# Substitutions in a minibinder against a nucleotidyl transferase domain protein

The target was a polymerase nucleotidyl transferase domain-containing protein from Campylobacterales.

Target sequence: MTKEIIINQLSKLKPKYEKEGLKIYGLFGSYAHDQATPESDIDILVEATPEFAARYGFSAIARLKDIEKEISNILGVKVDLADRSGMGQTAKKFIIDRTIYV

Starting binder sequence: SRERFRRLFARLLRRATGLDLSDRIVDTIFLWFYLAMLAGGYPESQAEGFVRALVEFARRFLQDMSRAEAQEAVDAFVRHFPLETGLEFLRAAQ

Predicted complex (target, then binder):
């Protein structure tokens, strides 16, 4: 699994989840920086918008976990969704600057 | 005005859930749902109906939970959808 393949798959998936109000921003972490091992998760930057929060209400966190699993199944590698909406400012700035955007 | 709908939301949410919710938690939840109303194109004239529908949705979601479980679900929502982020979306919409 290469970052180019992951980026292409994320671009294809983006419209599906944006209809639910989840923005797919891109790839960060070890796969984005050619440092992935067989043990590495695919780190994806997303943003749960007000539309997503209202659509799912108190089930929103559960839906995010379901989406994480759906994308993991599609890619065949464990995916970790990092939601920009829930990040602290320091982590947000560091991750935003190191993301390959789709 | 938004303040009128916030007060209605706070009263109805506390009554419907029976939870002892802080003003900060209520204001955070209200802001995120108010933003969704605006993004969905609902006019402010329909805001009361929107608020009542959201409270009923919350009540139905929480009705089969223990008090502790319901409180944790609300706390988890606010941790993931914090006030500061909601205010960023509000500024962007203006």
């Amino acid at each position: 699994m290469t970052k180019e393949i992951i980026i292409n798959q994320l671009s294809k998936l983006k419209p599906k989840y944006e209809k639910e109000g989840l923005k797919i921003y891109g790839l960060f972490g070890s796969y984005a920086h050619d440092q992935a091992t067989p043990e590495s998760d695919i780190d994806i930057l997303v943003e749960a918008t007000p539309e997503f929060a209202a659509r799912y209400g108190f089930s929103a966190i559960a839906r995010l976990k379901d989406i994480e699993k759906e994308i993991s199944n599609i890619l065949g590698v464990k995916v970790d969704l990092a939601d920009r909406s829930g990040m602290g400012q320091t982590a947000k700035k560091f991750i935003i600057d190191r993301t390959i955007y789709v | 005005s938004r303040e009128r709908f916030r007060r209605l939301f706070a009263r109805l949410l506390r009554r419907a859930t029976g939870l002892d919710l802080s003003d900060r938690i209520v204001d955070t939840i209200f802001l995120w749902f108010y933003l969704a109303m605006l993004a969905g194109g609902y006019p402010e004239s329909q805001a009361e109906g929107f608020v009542r529908a959201l409270v009923e949705f919350a009540r139905r979601f929480l009705q089969d939970m223990s008090r502790a479980e319901a409180q944790e679900a609300v706390d988890a929502f606010v941790r993931h959808f914090p006030l500061e982020t909601g205010l960023e979306f509000l500024r962007a919409a203006q």

All structures and outcomes were computed, with each effect judged by comparing predictions rather than by measurement.

## 1. Phe77Asp

In the starting design, the first reference, Phe77 of binder helix 4 lay against target Ala53, Gly57 and Phe58. It was through Phe77Asp that the binder was modified, and its predicted affinity fell sharply. No reliable binding arrangement emerged, probably because a small, charged side chain suited this nonpolar patch poorly.

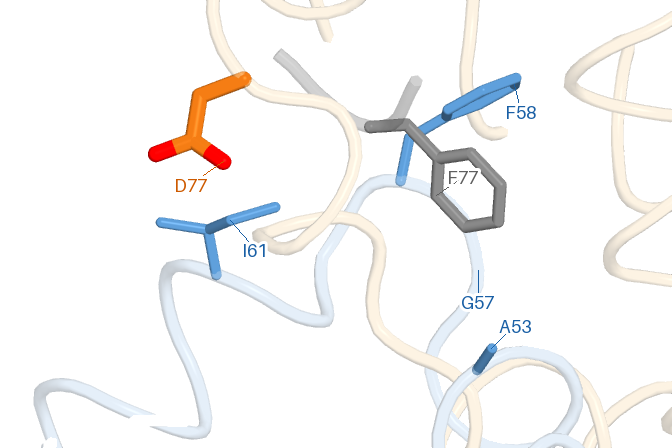
Phe77Asp overlaid on the reference pose, with the old side chain in gray, the new in orange, and target Ala53, Gly57, Phe58 and Ile61 in blue. Throughout, dashed lines are the polar contacts of just the one model drawn; some don't hold up in repeat predictions, and the text doesn't count them.

## 2. Phe81Tyr

Phe81, in a binder loop, nestled among target Ala48, Ala53 and Ala60. Should Phe81Tyr be made, the prediction ran, recognition would deteriorate severely. The variant could not be placed with confidence, suggesting that this alanine-lined site had little tolerance for an added hydroxyl.

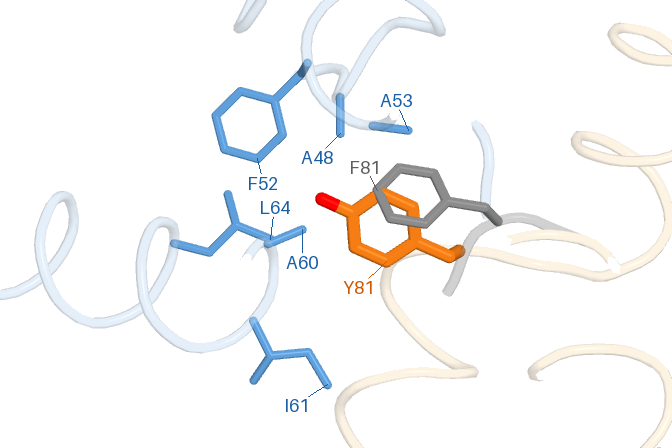
Phe81Tyr among target Ala48, Phe52, Ala53 and Ala60.

## 3. His80Thr

His80 of binder helix 4 touched target Ile61 and Leu64 and hydrogen-bonded to target Asp83. With His80Thr, the modelled complex stayed about as stable as before, and the reference was kept. Threonine retained only the Ile61 contact, so the hydrogen bond appeared dispensable.

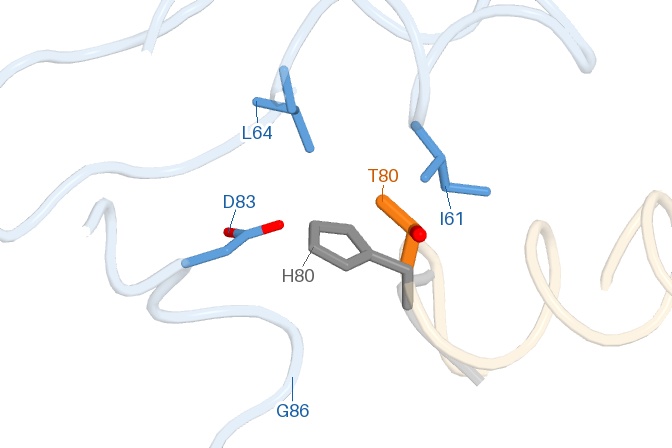
His80Thr beside target Ile61, Leu64 and Asp83.

## 4. Phe33Met/Gln94Arg

Phe33 of binder helix 2 rested on target Ala54, while the binder's terminal Gln94 made no lasting contact. It was through Phe33Met/Gln94Arg that the binder was altered, and its predicted affinity held steady. Met33 only grazed target Ala53 and Ala54, and Arg94 found no regular partner. Neither substitution was retained.

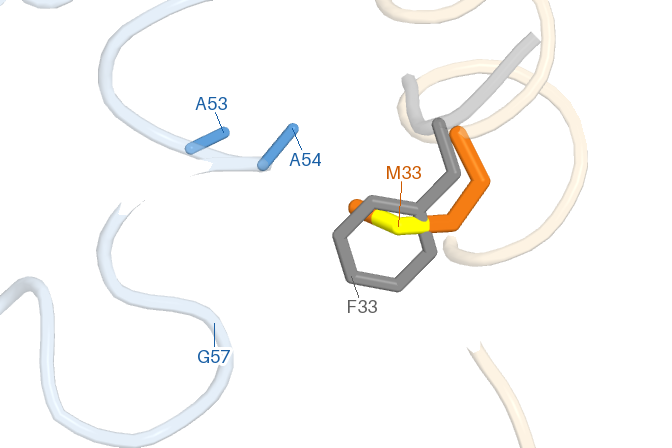
Phe33Met near target Ala53, Ala54 and Gly57.

## 5. Glu84Thr

Glu84 of binder helix 5 had no persistent contact with the target. Were Glu84Thr made, recognition was expected to deteriorate greatly. No dependable complex was obtained. The contacts did not explain this, although a β-branched residue might have disturbed the binder's own helix.

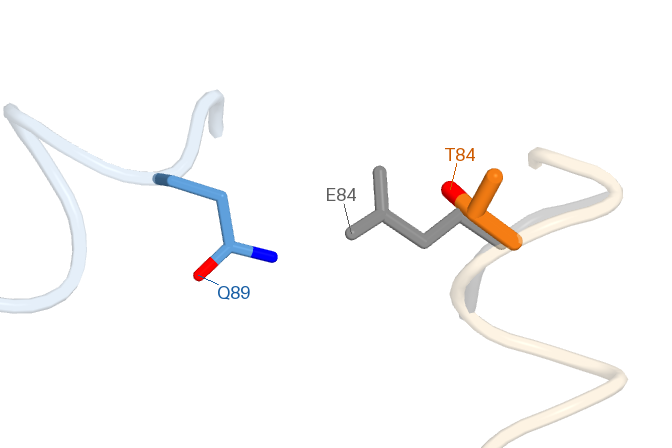
Glu84Thr overlaid on the reference pose, with target Gln89.

## 6. Leu35Tyr

Leu35 of binder helix 2 leaned on target Pro50. Owing to Leu35Tyr, the predicted complex weakened greatly, and its geometry became uncertain. The larger, more rigid side chain may not have fitted against the proline.

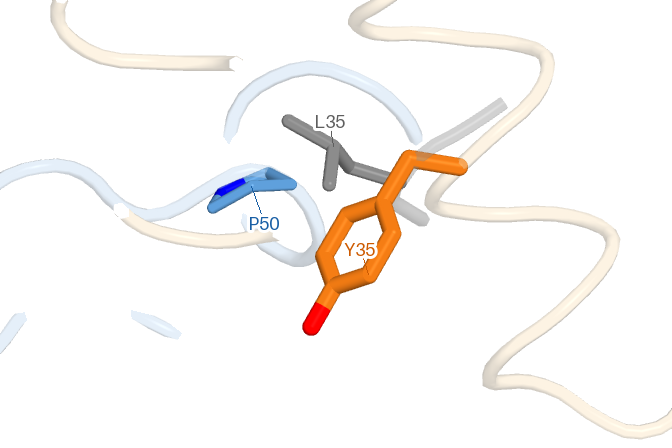
Leu35Tyr next to target Pro50.

## 7. His80Asp

This step returned to binder His80, the neighbour of target Ile61, Leu64 and Asp83. The binder was modified through His80Asp, and its computed affinity fell steeply. No trustworthy placement resulted, plausibly because the new carboxylate repelled Asp83.

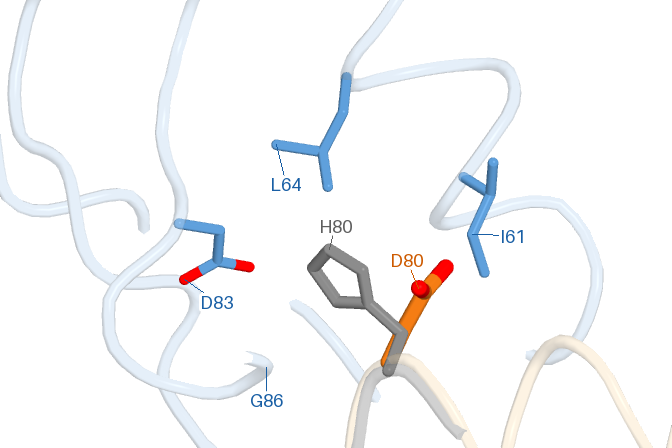
His80Asp overlaid on the reference pose, with target Ile61, Leu64 and Asp83.

## 8. Phe61Glu

Phe61 of binder helix 3 contacted target Phe58 and Ser59. Should Phe61Glu be made, the prediction indicated, recognition would improve greatly, and this variant became the reference.

Glu61 lay against target Gly57 and Phe58, and hydrogen-bonded to the backbone of Phe58 and Ser59 and to the Ser59 side chain. A target loop entered a helix here, and the exposed backbone amides at such junctions generally favor polar partners. The gain could have reflected the new bonds, the removal of an ill-suited ring, or both.

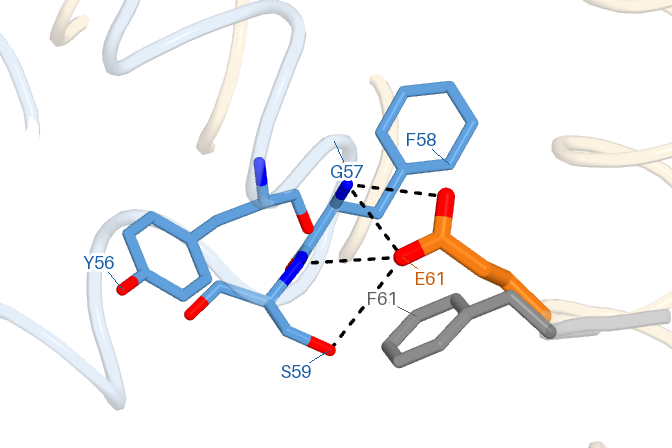
Phe61Glu beside target Tyr56, Gly57, Phe58 and Ser59.

## 9. Phe77Val

In the new reference, binder Phe77 still covered target Ala53, Gly57 and Phe58. Owing to Phe77Val, the modelled complex weakened severely, leaving no well-defined binding mode. Since nonpolar valine fared poorly, as aspartate had, the patch seemed to need the reach and flat face of a ring.

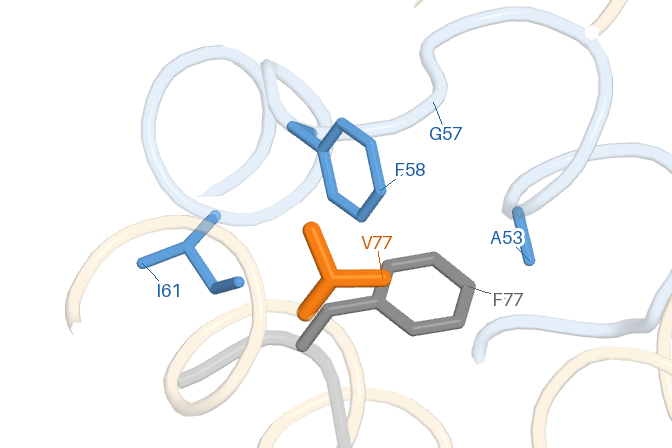
Phe77Val overlaid on the reference pose, with target Ala53, Gly57 and Phe58.

## 10. Thr85Gln

Thr85 of binder helix 5 touched target Ser85 and hydrogen-bonded to its backbone. It was through Thr85Gln that the binder was changed, and its expected affinity stayed about level. Glutamine still touched Ser85 but bonded to target Lys92 instead, perhaps an even exchange. The reference kept threonine.

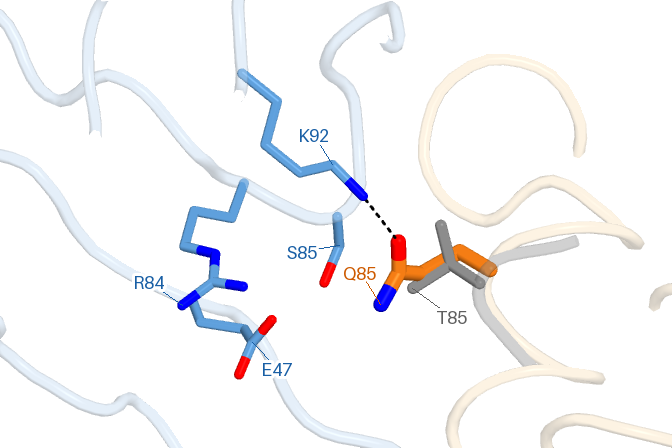
Thr85Gln with target Glu47, Arg84, Ser85 and Lys92.

## 11. Arg79Leu/Phe81Ile

Arg79 of binder helix 4 only brushed target Gly86, whereas binder Phe81 sat among target Ala48, Ala53 and Ala60. Were Arg79Leu/Phe81Ile made, recognition was predicted to deteriorate drastically. The binder could no longer be positioned reliably. Loss of the ring was a plausible cause, given the sensitivity seen in step 2, but neither substitution was tested alone.

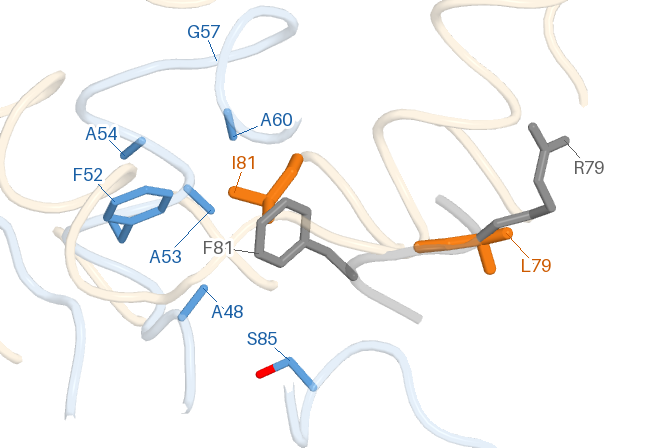
Arg79Leu/Phe81Ile overlaid on the reference pose, with target Ala48, Ala53, Ala60 and Ser85.

## 12. Ala36Leu

Ala36 of binder helix 2 lightly touched target Pro50, Glu51 and Ala54. Owing to Ala36Leu, the computed complex weakened greatly. Leucine did settle against Ala54, but its bulk may have held the binder's helix away from the target's.

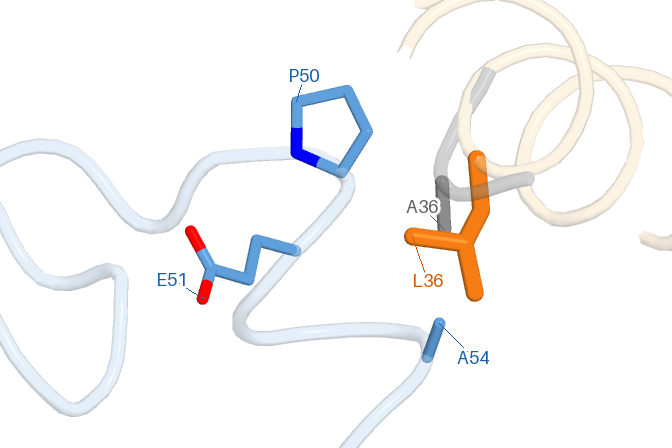
Ala36Leu facing target Pro50, Glu51 and Ala54.

## 13. Ala36Gly

The same binder alanine, skimming target Pro50, Glu51 and Ala54, was replaced again. It was through Ala36Gly that the binder was modified, and its predicted affinity rose, making this the reference. Glycine kept the same faint contacts, while binder Phe33 gained contacts with target Ala53 and Gly57. Removing the methyl group probably let the helices sit more closely.

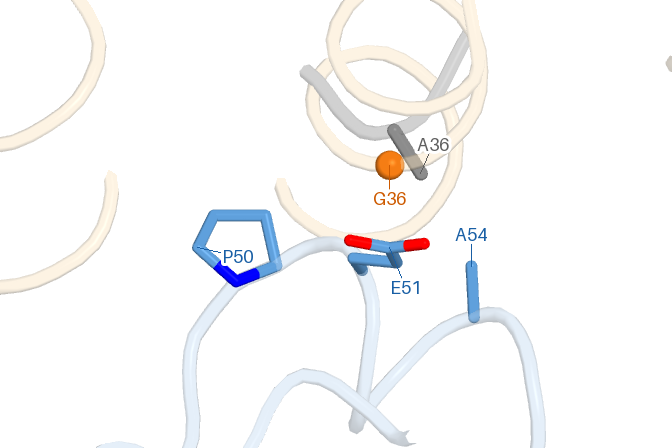
Ala36Gly facing target Pro50, Glu51 and Ala54.

## 14. His80Lys

Binder His80 still touched target Ile61 and Leu64 and bonded to target Asp83. Should His80Lys be made, the calculation indicated, recognition would deteriorate sharply. Lysine kept all three neighbours and formed a salt bridge with Asp83, while binder Glu61 lost contact with target Gly57. As neutral threonine was tolerated and neither charge was, the cost of partly burying a charge may have outweighed the bridge.

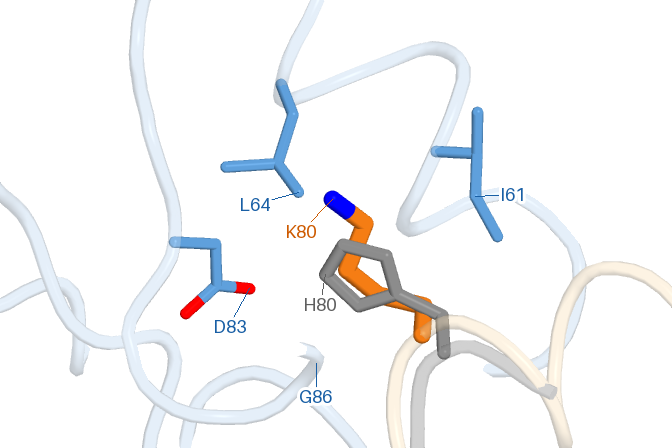
His80Lys beside target Ile61, Leu64 and Asp83.

## 15. Glu88Arg

Glu88 of binder helix 5 formed a salt bridge with target Lys92. Owing to Glu88Arg, the predicted complex weakened. Arginine put a positive charge near the lysine, presumably turning attraction into repulsion, and binder Glu61 again lost contact with target Gly57.

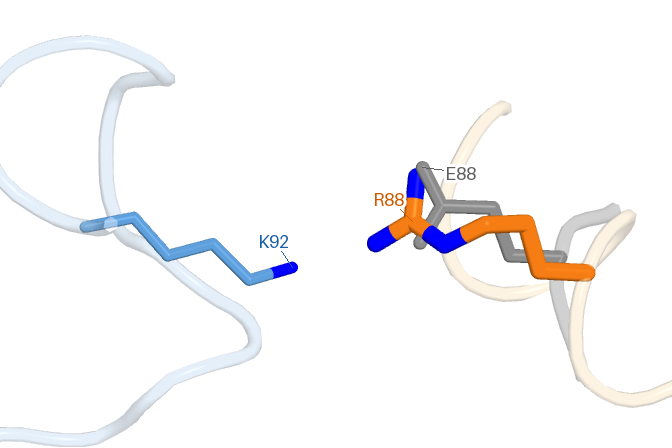
Glu88Arg near target Lys92.

## 16. Leu54Lys/Phe89Tyr

Leu54 of binder helix 3 had no regular target partner, while Phe89 of helix 5 lay on target Glu47 and Pro50. The binder was modified through Leu54Lys/Phe89Tyr, and its computed affinity rose, so both substitutions entered the reference.

Lys54 hydrogen-bonded to the backbone of target Ala54, and Tyr89 bonded to Glu47 while still resting on Pro50. Binder Phe81 gained a contact with target Ser85 as binder Thr85 lost its packing there, and binder Trp32 parted from target Thr49. Either new bond could have helped, but their effects were not separated.

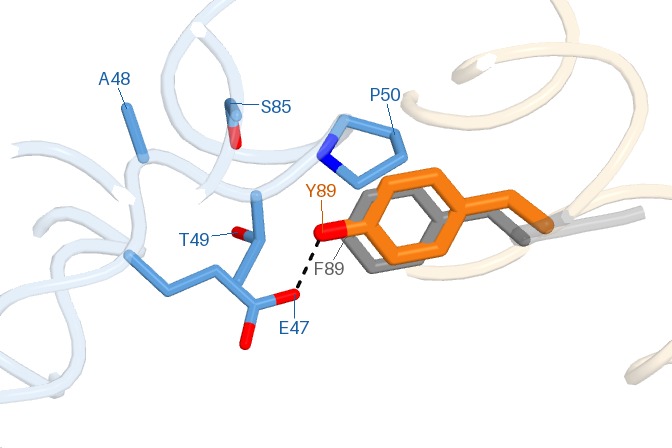
Phe89Tyr with target Glu47, Thr49, Pro50 and Ser85.

## 17. Phe77Trp

Binder Phe77 remained against target Ala53, Gly57 and Phe58. Were Phe77Trp made, recognition was expected to continue essentially unaltered, and phenylalanine was kept. Tryptophan preserved these contacts and added a hydrogen bond to the Gly57 backbone without evident benefit. Set beside aspartate and valine, it suggested that a broad aromatic face mattered most.

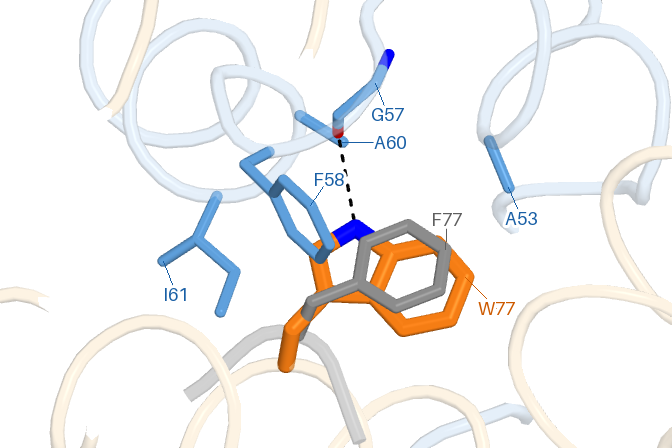
Phe77Trp against target Ala53, Gly57 and Phe58.

## 18. Glu61Thr

Binder Glu61 touched target Gly57 and Phe58 and hydrogen-bonded to Phe58 and Ser59. After Glu61Thr, the modelled complex remained about as strong as before, and the reference stood. Threonine touched only Phe58, without the hydrogen bonds, and binder Phe81 lost contact with target Ser85. The gain in step 8 therefore may have owed more to removing phenylalanine than to glutamate's bonds.

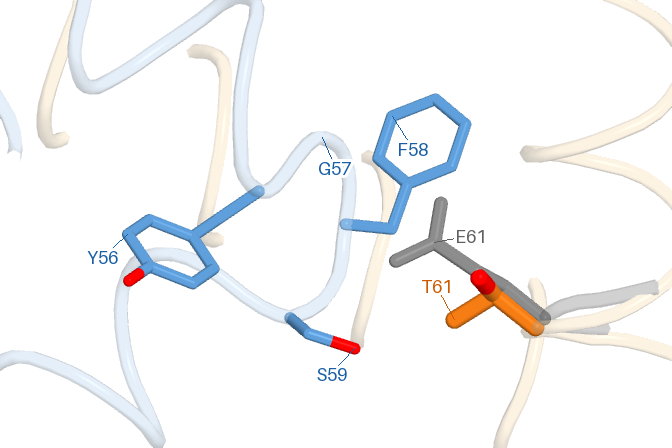
Glu61Thr beside target Tyr56, Gly57, Phe58 and Ser59.

## The final design and the target's preferences

The best design carried Ala36Gly/Leu54Lys/Phe61Glu/Phe89Tyr. It had a confidently modelled interface and was predicted to bind far better than the start.

Final binder sequence: SRERFRRLFARLLRRATGLDLSDRIVDTIFLWFYLGMLAGGYPESQAEGFVRAKVEFARRELQDMSRAEAQEAVDAFVRHFPLETGLEYLRAAQ

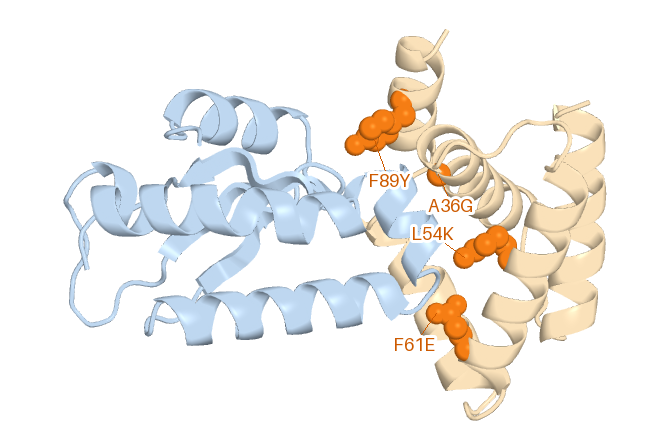
The whole final complex, with the target in pale blue, the binder in pale orange and side chains differing from the start as orange spheres.

The predictions favored a nonpolar centre, with phenylalanine or tryptophan at binder position 77 and phenylalanine at 81, among the target's alanines. Around these, binder Ile29, Ala58, Leu62 and Val74 met target Phe58, while binder Trp32 and Leu35 covered target Pro50.

Elsewhere on the binder, they favored glycine at 36, glutamate or threonine over phenylalanine at 61, histidine or threonine at 80, and glutamate over arginine at 88. Lys54 and Tyr89 were favored as a pair. They disfavored added bulk at 35 or 36, small side chains at 77, either charge at 80, a hydroxyl on the ring at 81, and threonine at 84. An extra hydrogen bond or salt bridge did not by itself ensure stronger predicted binding, which seemed to depend more on side chains whose size and polarity matched their surroundings.